Antibody mutations against a helix-turn-helix protein

The target was a helix-turn-helix type 11 domain-containing protein from Marinifilum: MNYEEFLKRMIYLKELIEKERTGTPEELANKLHISKSSVYRSINLLKNVGIPVDYSRAKGSYYLKKKKD

The starting antibody Fv, numbered sequentially along each chain, was: VH: EVQLVESGGGLVQPGGSLRLSCAASGFTFSDFAMNWVRQAPGKGLEWVGQIDDEEQGSTTHYAESVKGRFTISRDDSKNSLYLQMNSLKTEDTAVYYCAREPNGEDRSAYWGQGTTVTVSS VL: DIVMTQTPLSLSVTPGQPASISCKSSQSLSKFFGKTLLNWVLQKPGQSPQRLIYEASNRESGVPDRFSGSGSGTDFTLKISRVEAEDVGVYYCMQSGLDWTFGQGTKLEIK

A model of the two together, with the target as the first chain:
């Protein structure tokens, strides 16, 4: 996979997170056509650049945490 | 202070096995993905693989050169990272480093001191 | 896969003089949510690697301001404005977007 394809997928992933429509990690893997392991790495990469991603079991989705202070 | 200390290196014959450990302290280990990086004698740095943090299910990712032979694991209760190396080849001879993946709350980089693996007949 | 290519592979510098190391990626490292995922790592003789620069131009805590990183796309540069004896070692560029991929390293020596 080249870097441009990777970047496009990460942009789509962040959009799904913003809308709270990722599903579970397994469902997200299916939506993105990647492995479950690649889903976890993708989430870590977003977190590494300061995007406040968390997972909600109640919602069955990743979501963006709200900032405080 | 953050510390990463590798251990378990040694001399092993081709086809053998060896298990490396990385002891972590000074931070919440379970919040961080961890990497293994190696350096063959006189050569540059080569990424070996990564294990995700606990929240991401501690899943693993490997360089193609070690896939199927090496297994990364972690025990968050012991603040420890592991590298199980099987079917070792002479090309696996290297110093092995553990390195902490930055996260969004703490982006600081940390590397251990390394442990030496020699694969020789 | 992304290939990182460094030039020069070896550099001999008189103390107090500047040094410059180039790193080229085989694919453009377009910004990842505003960040360029390009790093510089130093390995001093007999020591483990340490990160100097992250996100192309940000210095790690404790790194002197004589080190500066720049570049975008495929072309990146590490500059040392005035080389000191403690700066000897091997410098690696590394992309961290897809996996970790290192350049071949640039050995800096004092002459």
């Amino acid at each position: 996979m080249n870097y441009e394809e990777f970047l496009k997928r990460m942009i789509y992933l962040k959009e799904l997170i913003e809308k709270e429509r990722t599903g579970t990690p397994e469902e997200l893997a299916n939506k993105l056509h990647i492995s479950k392991s690649s889903v976890y790495r993708s989430i870590n990469l977003l977190k590494n650049v300061g995007i406040p991603v968390d997972y909600s079991r109640a919602k069955g989705s990743y979501y963006l945490k709200k900032k405080k202070d | 202070e953050v510390q990463l200390v590798e251990s378990g290196g040694g001399l092993v014959q081709p086809g053998g096995s060896l298990r490396l450990s990385c002891a972590a302290s000074g931070f919440t280990f379970s919040d961080f993905a961890m990497n293994w990086v190696r350096q063959a004698p006189g050569k540059g740095l080569e990424w070996v693989g990564q294990i995700d943090d606990e929240e991401q299910g501690s899943t693993t990712h490997y360089a193609e050169s070690v896939k199927g032979r090496f297994t990364i694991s972690r025990d968050d209760s012991k603040n420890s990272l592991y590298l199980q190396m099987n079917s070792l080849k002479t090309e696996d001879t290297a110093v092995y480093y553990c390195a902490r993946e930055p996260n969004g709350e703490d982006r600081s980089a940390y590397w251990g001191q390394g442990t030496t693996v020699t694969v020789s007949s | 896969d992304i290939v990182m290519t460094q030039t020069p592979l070896s550099l001999s510098v008189t103390p107090g003089q500047p040094a410059s190391i180039s790193c080229k990626s085989s694919q453009s490292l377009s910004k990842f949510f505003g960040k360029t995922l390009l790093n510089w790592v130093l390995q001093k003789p007999g020591q483990s690697p340490q990160r100097l620069i992250y996100e192309a131009s940000n210095r790690e805590s404790g790194v002197p301001d004589r080190f500066s990183g720049s570049g975008s796309g495929t072309d990146f540069t590490l500059k040392i404005s005035r080389v000191e004896a403690e700066d000897v070692g091997v410098y690696y560029c590394m992309q961290s977007g897809l996996d970790w991929t290192f350049g071949q390293g640039t050995k800096l020596e004092i002459k």

Every structure and binding outcome here was predicted by computer, and none was measured in an experiment.

The first mutant combined heavy N103V and R107K with light L37F and L98R. Light Leu98 had rested against target Tyr3 and Phe6, its backbone hydrogen-bonded to Arg41, while the others only grazed target residues 47 to 49. The predicted verdict was strongly destabilizing for binding. No reliable complex emerged, so contacts could not explain the loss.

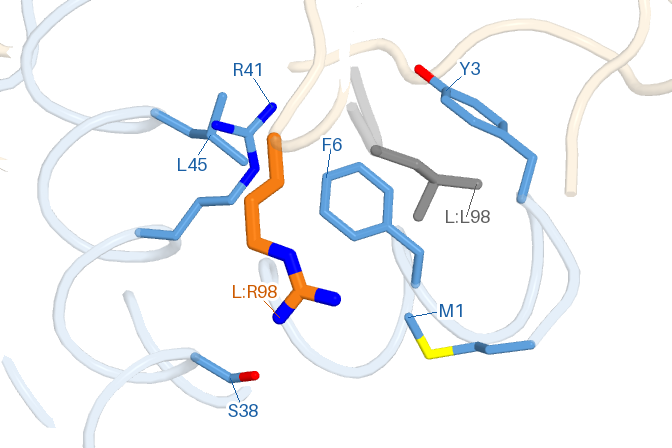
Light L98R is overlaid on the starting pose near target Tyr3, Phe6 and Arg41, with the old side chain gray, the new one orange and target residues blue. The close-ups each come from a single predicted structure, whose polar contacts are dashed; the text follows the consensus of the predictions, so the two can differ.

Heavy G104S and light S30N changed residues whose backbones hydrogen-bonded to target Lys47 and Tyr3, respectively. With these introduced, we saw roughly steady predicted binding. Both bonds survived, probably because they needed no particular side chain, and the new serine's contact with target Gly50 and Pro52 brought no clear gain.

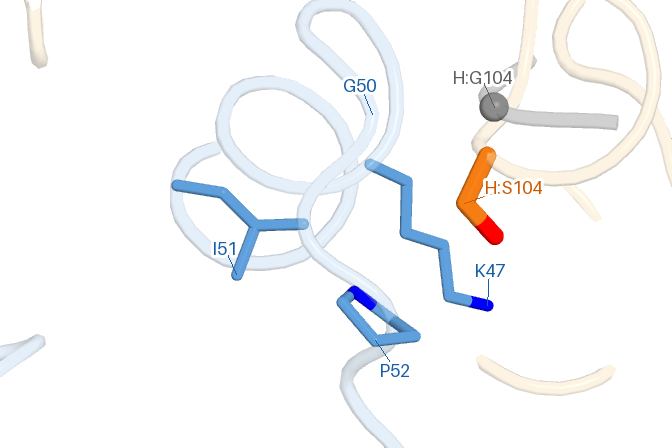
Heavy G104S is shown with target Lys47, Gly50 and Pro52.

Light S30T and F32V altered that same light serine and a ring nestled among target Phe6, Met10, Leu45, Leu46 and Val49. The pair greatly weakened predicted binding. Threonine lost the bond to target Tyr3, and valine scarcely reached the hydrophobic patch, suggesting it was too small.

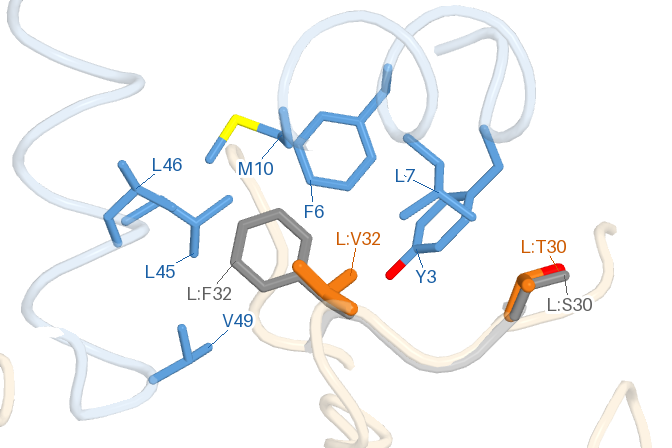
Light F32V and S30T are shown with target Tyr3, Phe6, Leu7 and Met10.

Heavy R107G removed a side chain that brushed target Asn48 and Val49, and light L29V shortened one lying against target Tyr3. Following these mutations, the target was predicted to be bound far worse than by the baseline, still the starting design. The pose was too uncertain to reveal why.

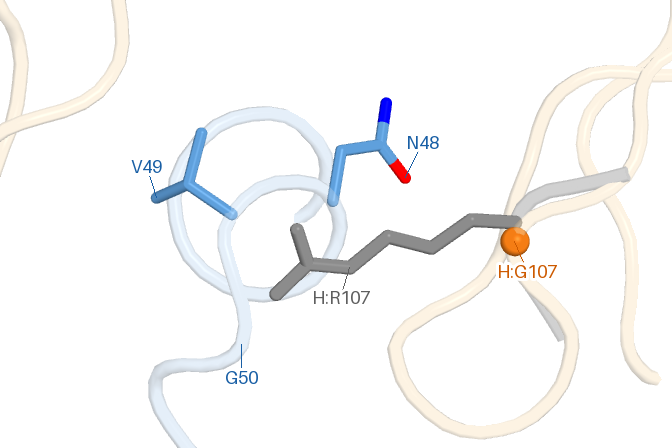
Heavy R107G is overlaid on the starting pose beside target Asn48, Val49 and Gly50.

Next, heavy D52L accompanied heavy G104S. Heavy Asp52 had touched target Tyr40 and hydrogen-bonded to Asn44, while heavy Gly104 held the target Lys47 backbone. The computed verdict was stabilizing, and this mutant became the baseline. Leucine lay against target Tyr40, Arg41 and Asn44, serine again met Gly50 and Pro52, and heavy Glu105 gained a salt bridge to target Lys65. Nonpolar packing along the helix plausibly helped, though neither mutation was tested alone.

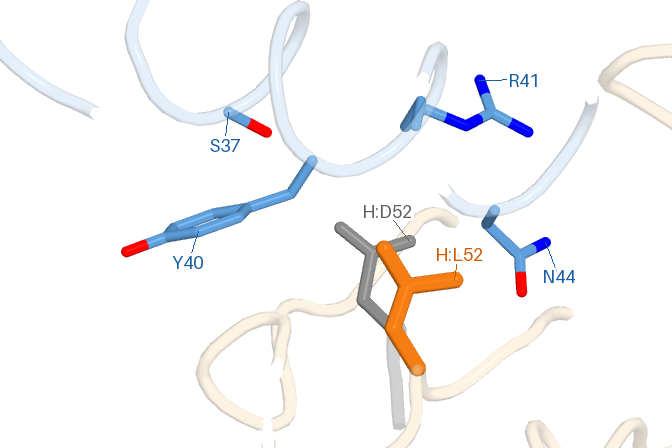
Heavy D52L is shown with target Tyr40, Arg41 and Asn44.

Heavy L52Y, T59K, P102A and S104D revisited both new residues, along with a threonine on target Tyr40 and a proline skimming target Asn48. Introducing them gave looser modelled binding. Aspartate formed a salt bridge with target Lys65, but heavy Gln50 and light Leu98 lost hydrogen bonds to target Arg41, which may have outweighed it.

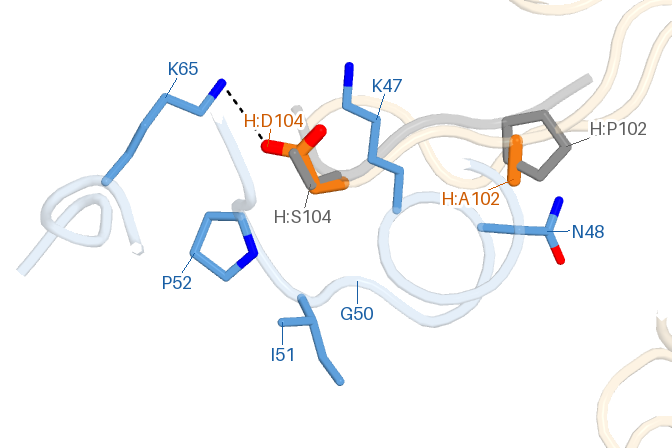
Heavy S104D and P102A are shown with target Lys47, Asn48 and Lys65.

Heavy L52D and E101G came with light S30P and G97L. Heavy Leu52 had covered the helix around target Tyr40, and heavy Glu101 had hydrogen-bonded to target Asn44 and Asn48. Light Ser30 had bonded to target Tyr3, and light Gly97 had grazed target Leu45. The set weakened predicted binding. Both new light residues met target Tyr3, but both heavy positions largely let go, the likelier cause.

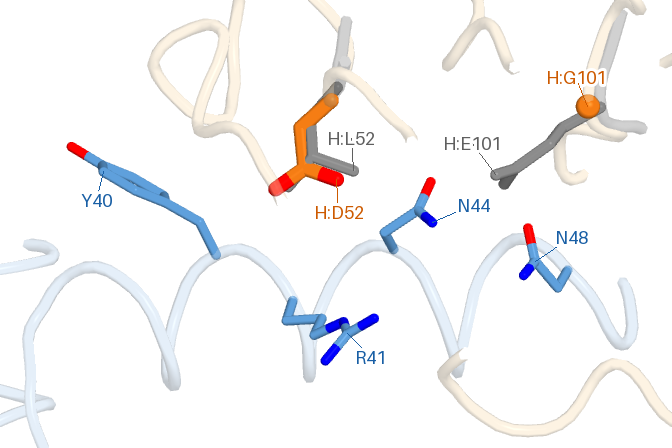
Heavy L52D and E101G are shown with target Tyr40, Arg41, Asn44 and Asn48.

Another mutant joined heavy E55Q, Q56N and G57R to light S30P, beside target Tyr3. Heavy Glu55 had paired with target Lys47 but sat near the like-charged Asp54. Heavy Gln56 had touched target Tyr40 and Ile43, and heavy Gly57 had no lasting contact. Following these changes, the target was predicted to be bound better, making this the baseline. Heavy Gln55 hydrogen-bonded to both target Lys47 and Asp54, and heavy Arg57 reached target Tyr40. Reduced repulsion and added packing may each have contributed.

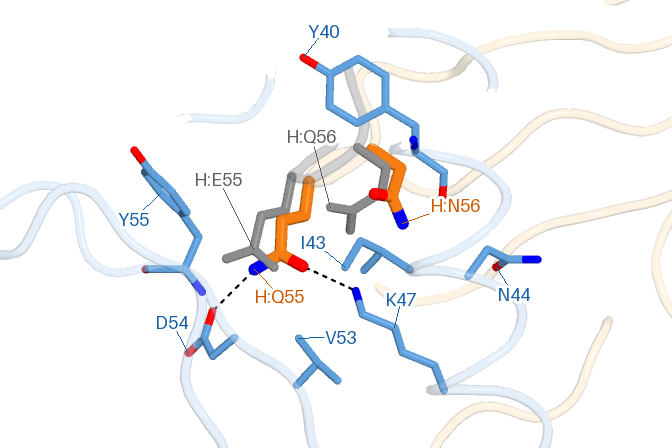
Heavy E55Q and Q56N are shown with target Tyr40, Ile43, Lys47 and Asp54.

Heavy Q55R and S104N replaced that bridging glutamine and the serine on target Gly50 and Pro52. The predicted verdict was about neutral. Arginine formed a salt bridge with target Asp54, and asparagine added contact with target Ile51. Heavy position 55 no longer bonded to target Lys47, so the trade may have been even.

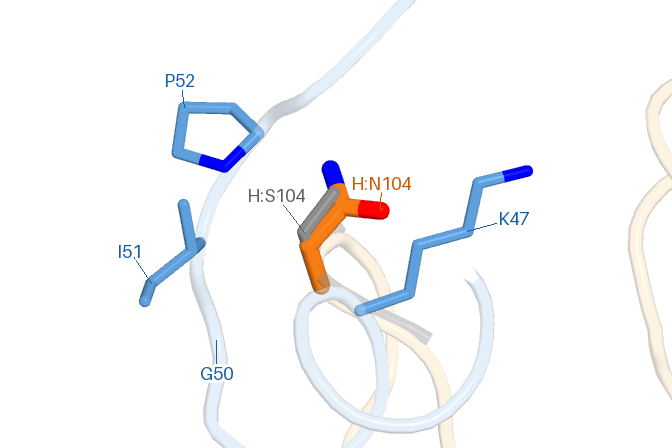
Heavy S104N is shown with target Lys47, Gly50, Ile51 and Pro52.

Heavy N56K changed a residue on target Tyr40 and Ile43, and light S28Y one at the edge of target Tyr3. With both in place, we saw looser predicted binding. The new tyrosine remained peripheral, while lysine approached target Lys47, which lost its salt bridge to heavy Asp53. Repulsion between the positive charges was a likely reason.

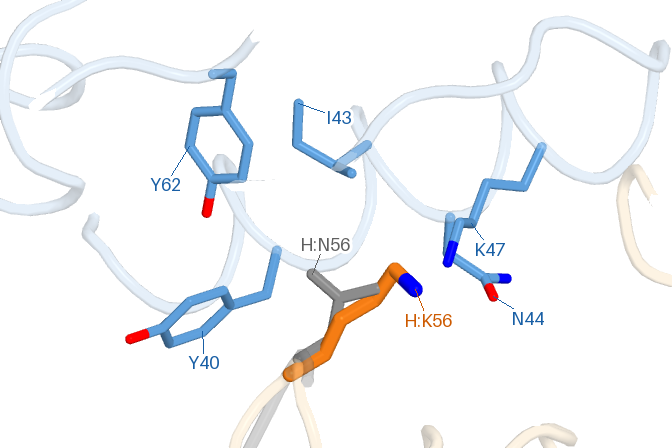
Heavy N56K is shown with target Tyr40, Ile43 and Lys47.

Heavy P102T and light Q27Y replaced residues that only brushed target Asn48 and Tyr3, respectively. They left predicted binding essentially unchanged. Neither newcomer gained a real contact, which probably explained the indifference.

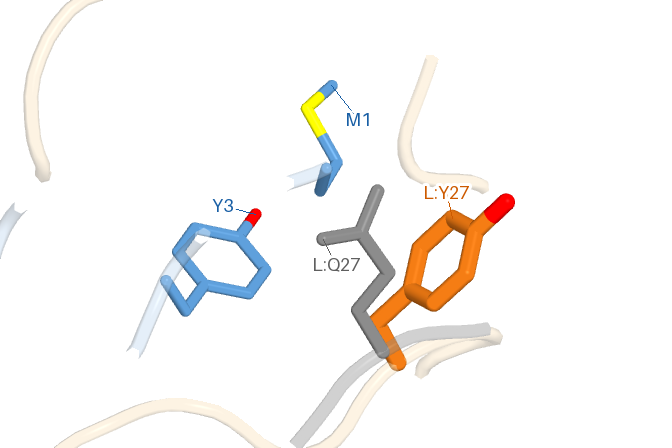
Light Q27Y is shown with target Met1 and Tyr3.

Heavy E101Q, N103K and E105Q arrived with light F32T. The heavy residues had, in order, bonded to target Asn44 and Asn48, grazed Lys47 and paired with Lys65, while light Phe32 filled the hydrophobic patch. Afterwards, the target was predicted to be bound far worse than by the baseline. The links to target Asn44 and Lys65 vanished, and the small, polar threonine packed only against target Val49. Losses on either chain could have been responsible.

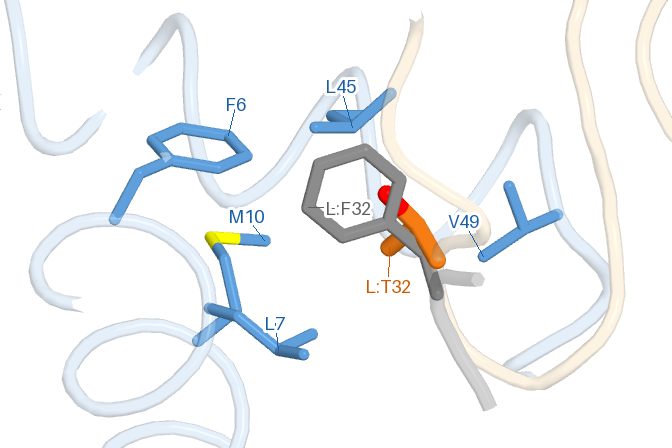
Light F32T is shown with target Phe6, Met10, Leu45 and Val49.

Heavy N56Q restored the original residue beside target Tyr40 and Ile43, while light G97L replaced the glycine just within reach of target Leu45. The computed verdict was stabilizing, and both were carried forward. The longer glutamine hydrogen-bonded to target Tyr62, and leucine settled against target Tyr3, Phe6 and Leu45. Either could have helped, although light G97L had earlier appeared in a losing combination.

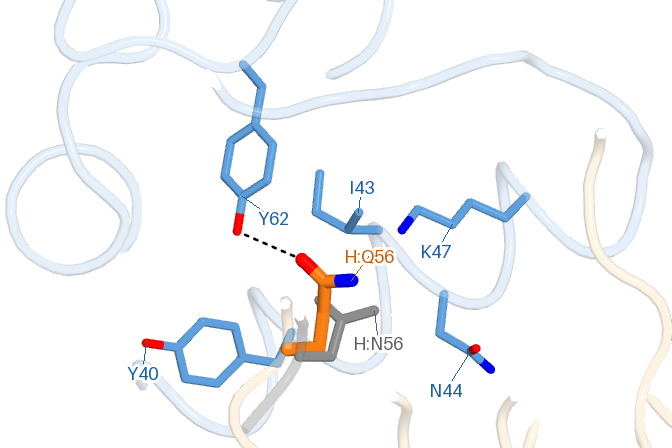
Heavy N56Q is shown with target Tyr40, Ile43 and Tyr62.

Heavy D53E and Q56Y were combined with light P30V and F33M. Heavy Asp53 had paired with target Lys47, and heavy Gln56 with target Tyr62. Light Pro30 had touched target Tyr3 and Leu7, and light Phe33 target Met10, Ile11, Lys14, Leu46 and Ile51. Introducing these gave much looser modelled binding. Glutamate and methionine kept their predecessors' partners, but tyrosine lost the Tyr62 bond, valine left Tyr3, and heavy Gln55 lost its contacts. Disruption of that heavy loop may have mattered.

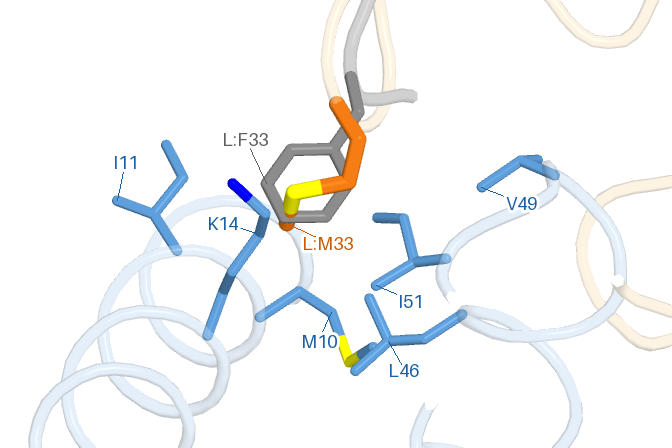
Light F33M is shown with target Met10, Ile11, Lys14, Leu46 and Ile51.

Heavy Q55E and light F32I changed the glutamine bridging target Lys47 and Asp54 and the ring in the hydrophobic patch. Together they left predicted binding about the same. Glutamate regained its salt bridge to target Lys47 and bonded to the Tyr55 backbone, perhaps offsetting repulsion from Asp54. Isoleucine still reached target Phe6, Leu45 and Val49, apparently preserving more packing than valine or threonine had.

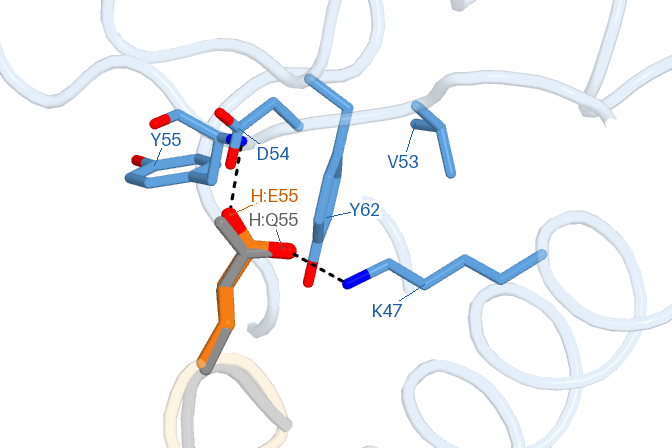
Heavy Q55E is shown with target Lys47, Asp54 and Tyr55.

The best design carried heavy D52L, E55Q, G57R and G104S with light S30P and G97L. It had a confidently modelled interface and was predicted to bind far better than the start: VH: EVQLVESGGGLVQPGGSLRLSCAASGFTFSDFAMNWVRQAPGKGLEWVGQILDEQQRSTTHYAESVKGRFTISRDDSKNSLYLQMNSLKTEDTAVYYCAREPNSEDRSAYWGQGTTVTVSS VL: DIVMTQTPLSLSVTPGQPASISCKSSQSLPKFFGKTLLNWVLQKPGQSPQRLIYEASNRESGVPDRFSGSGSGTDFTLKISRVEAEDVGVYYCMQSLLDWTFGQGTKLEIK

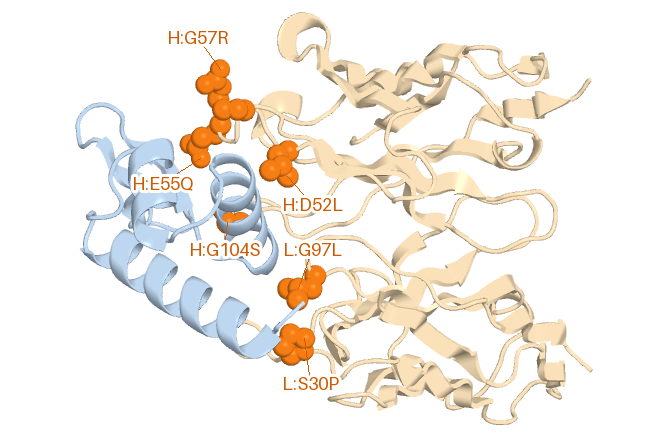
The final complex shows the target in pale blue and the antibody in pale orange, with side chains that differ from the start as orange spheres.

For this target, the predictions favored sizeable hydrophobic side chains at light 32, 33 and 97, covering the surface around target Phe6, Met10, Leu45 and Leu46. On the heavy chain, they favored Leu52 and Arg57 against target Tyr40, surrounded by polar partners. Heavy Asp53 and Gln55 served target Lys47, heavy Gln56 reached target Tyr62, and heavy Gln50 held target Arg41. Heavy Glu101 bonded to target Asn44 and Asn48, heavy Ser104 to the target Lys47 backbone, and heavy Glu105 to target Lys65. Heavy 55 appeared to tolerate either charge.

Because mutations always came in groups, the warnings are inferences too. The predictions argued against small or polar residues at light 32, lysine or a bulky ring at heavy 56, and giving up the glutamate at heavy 101.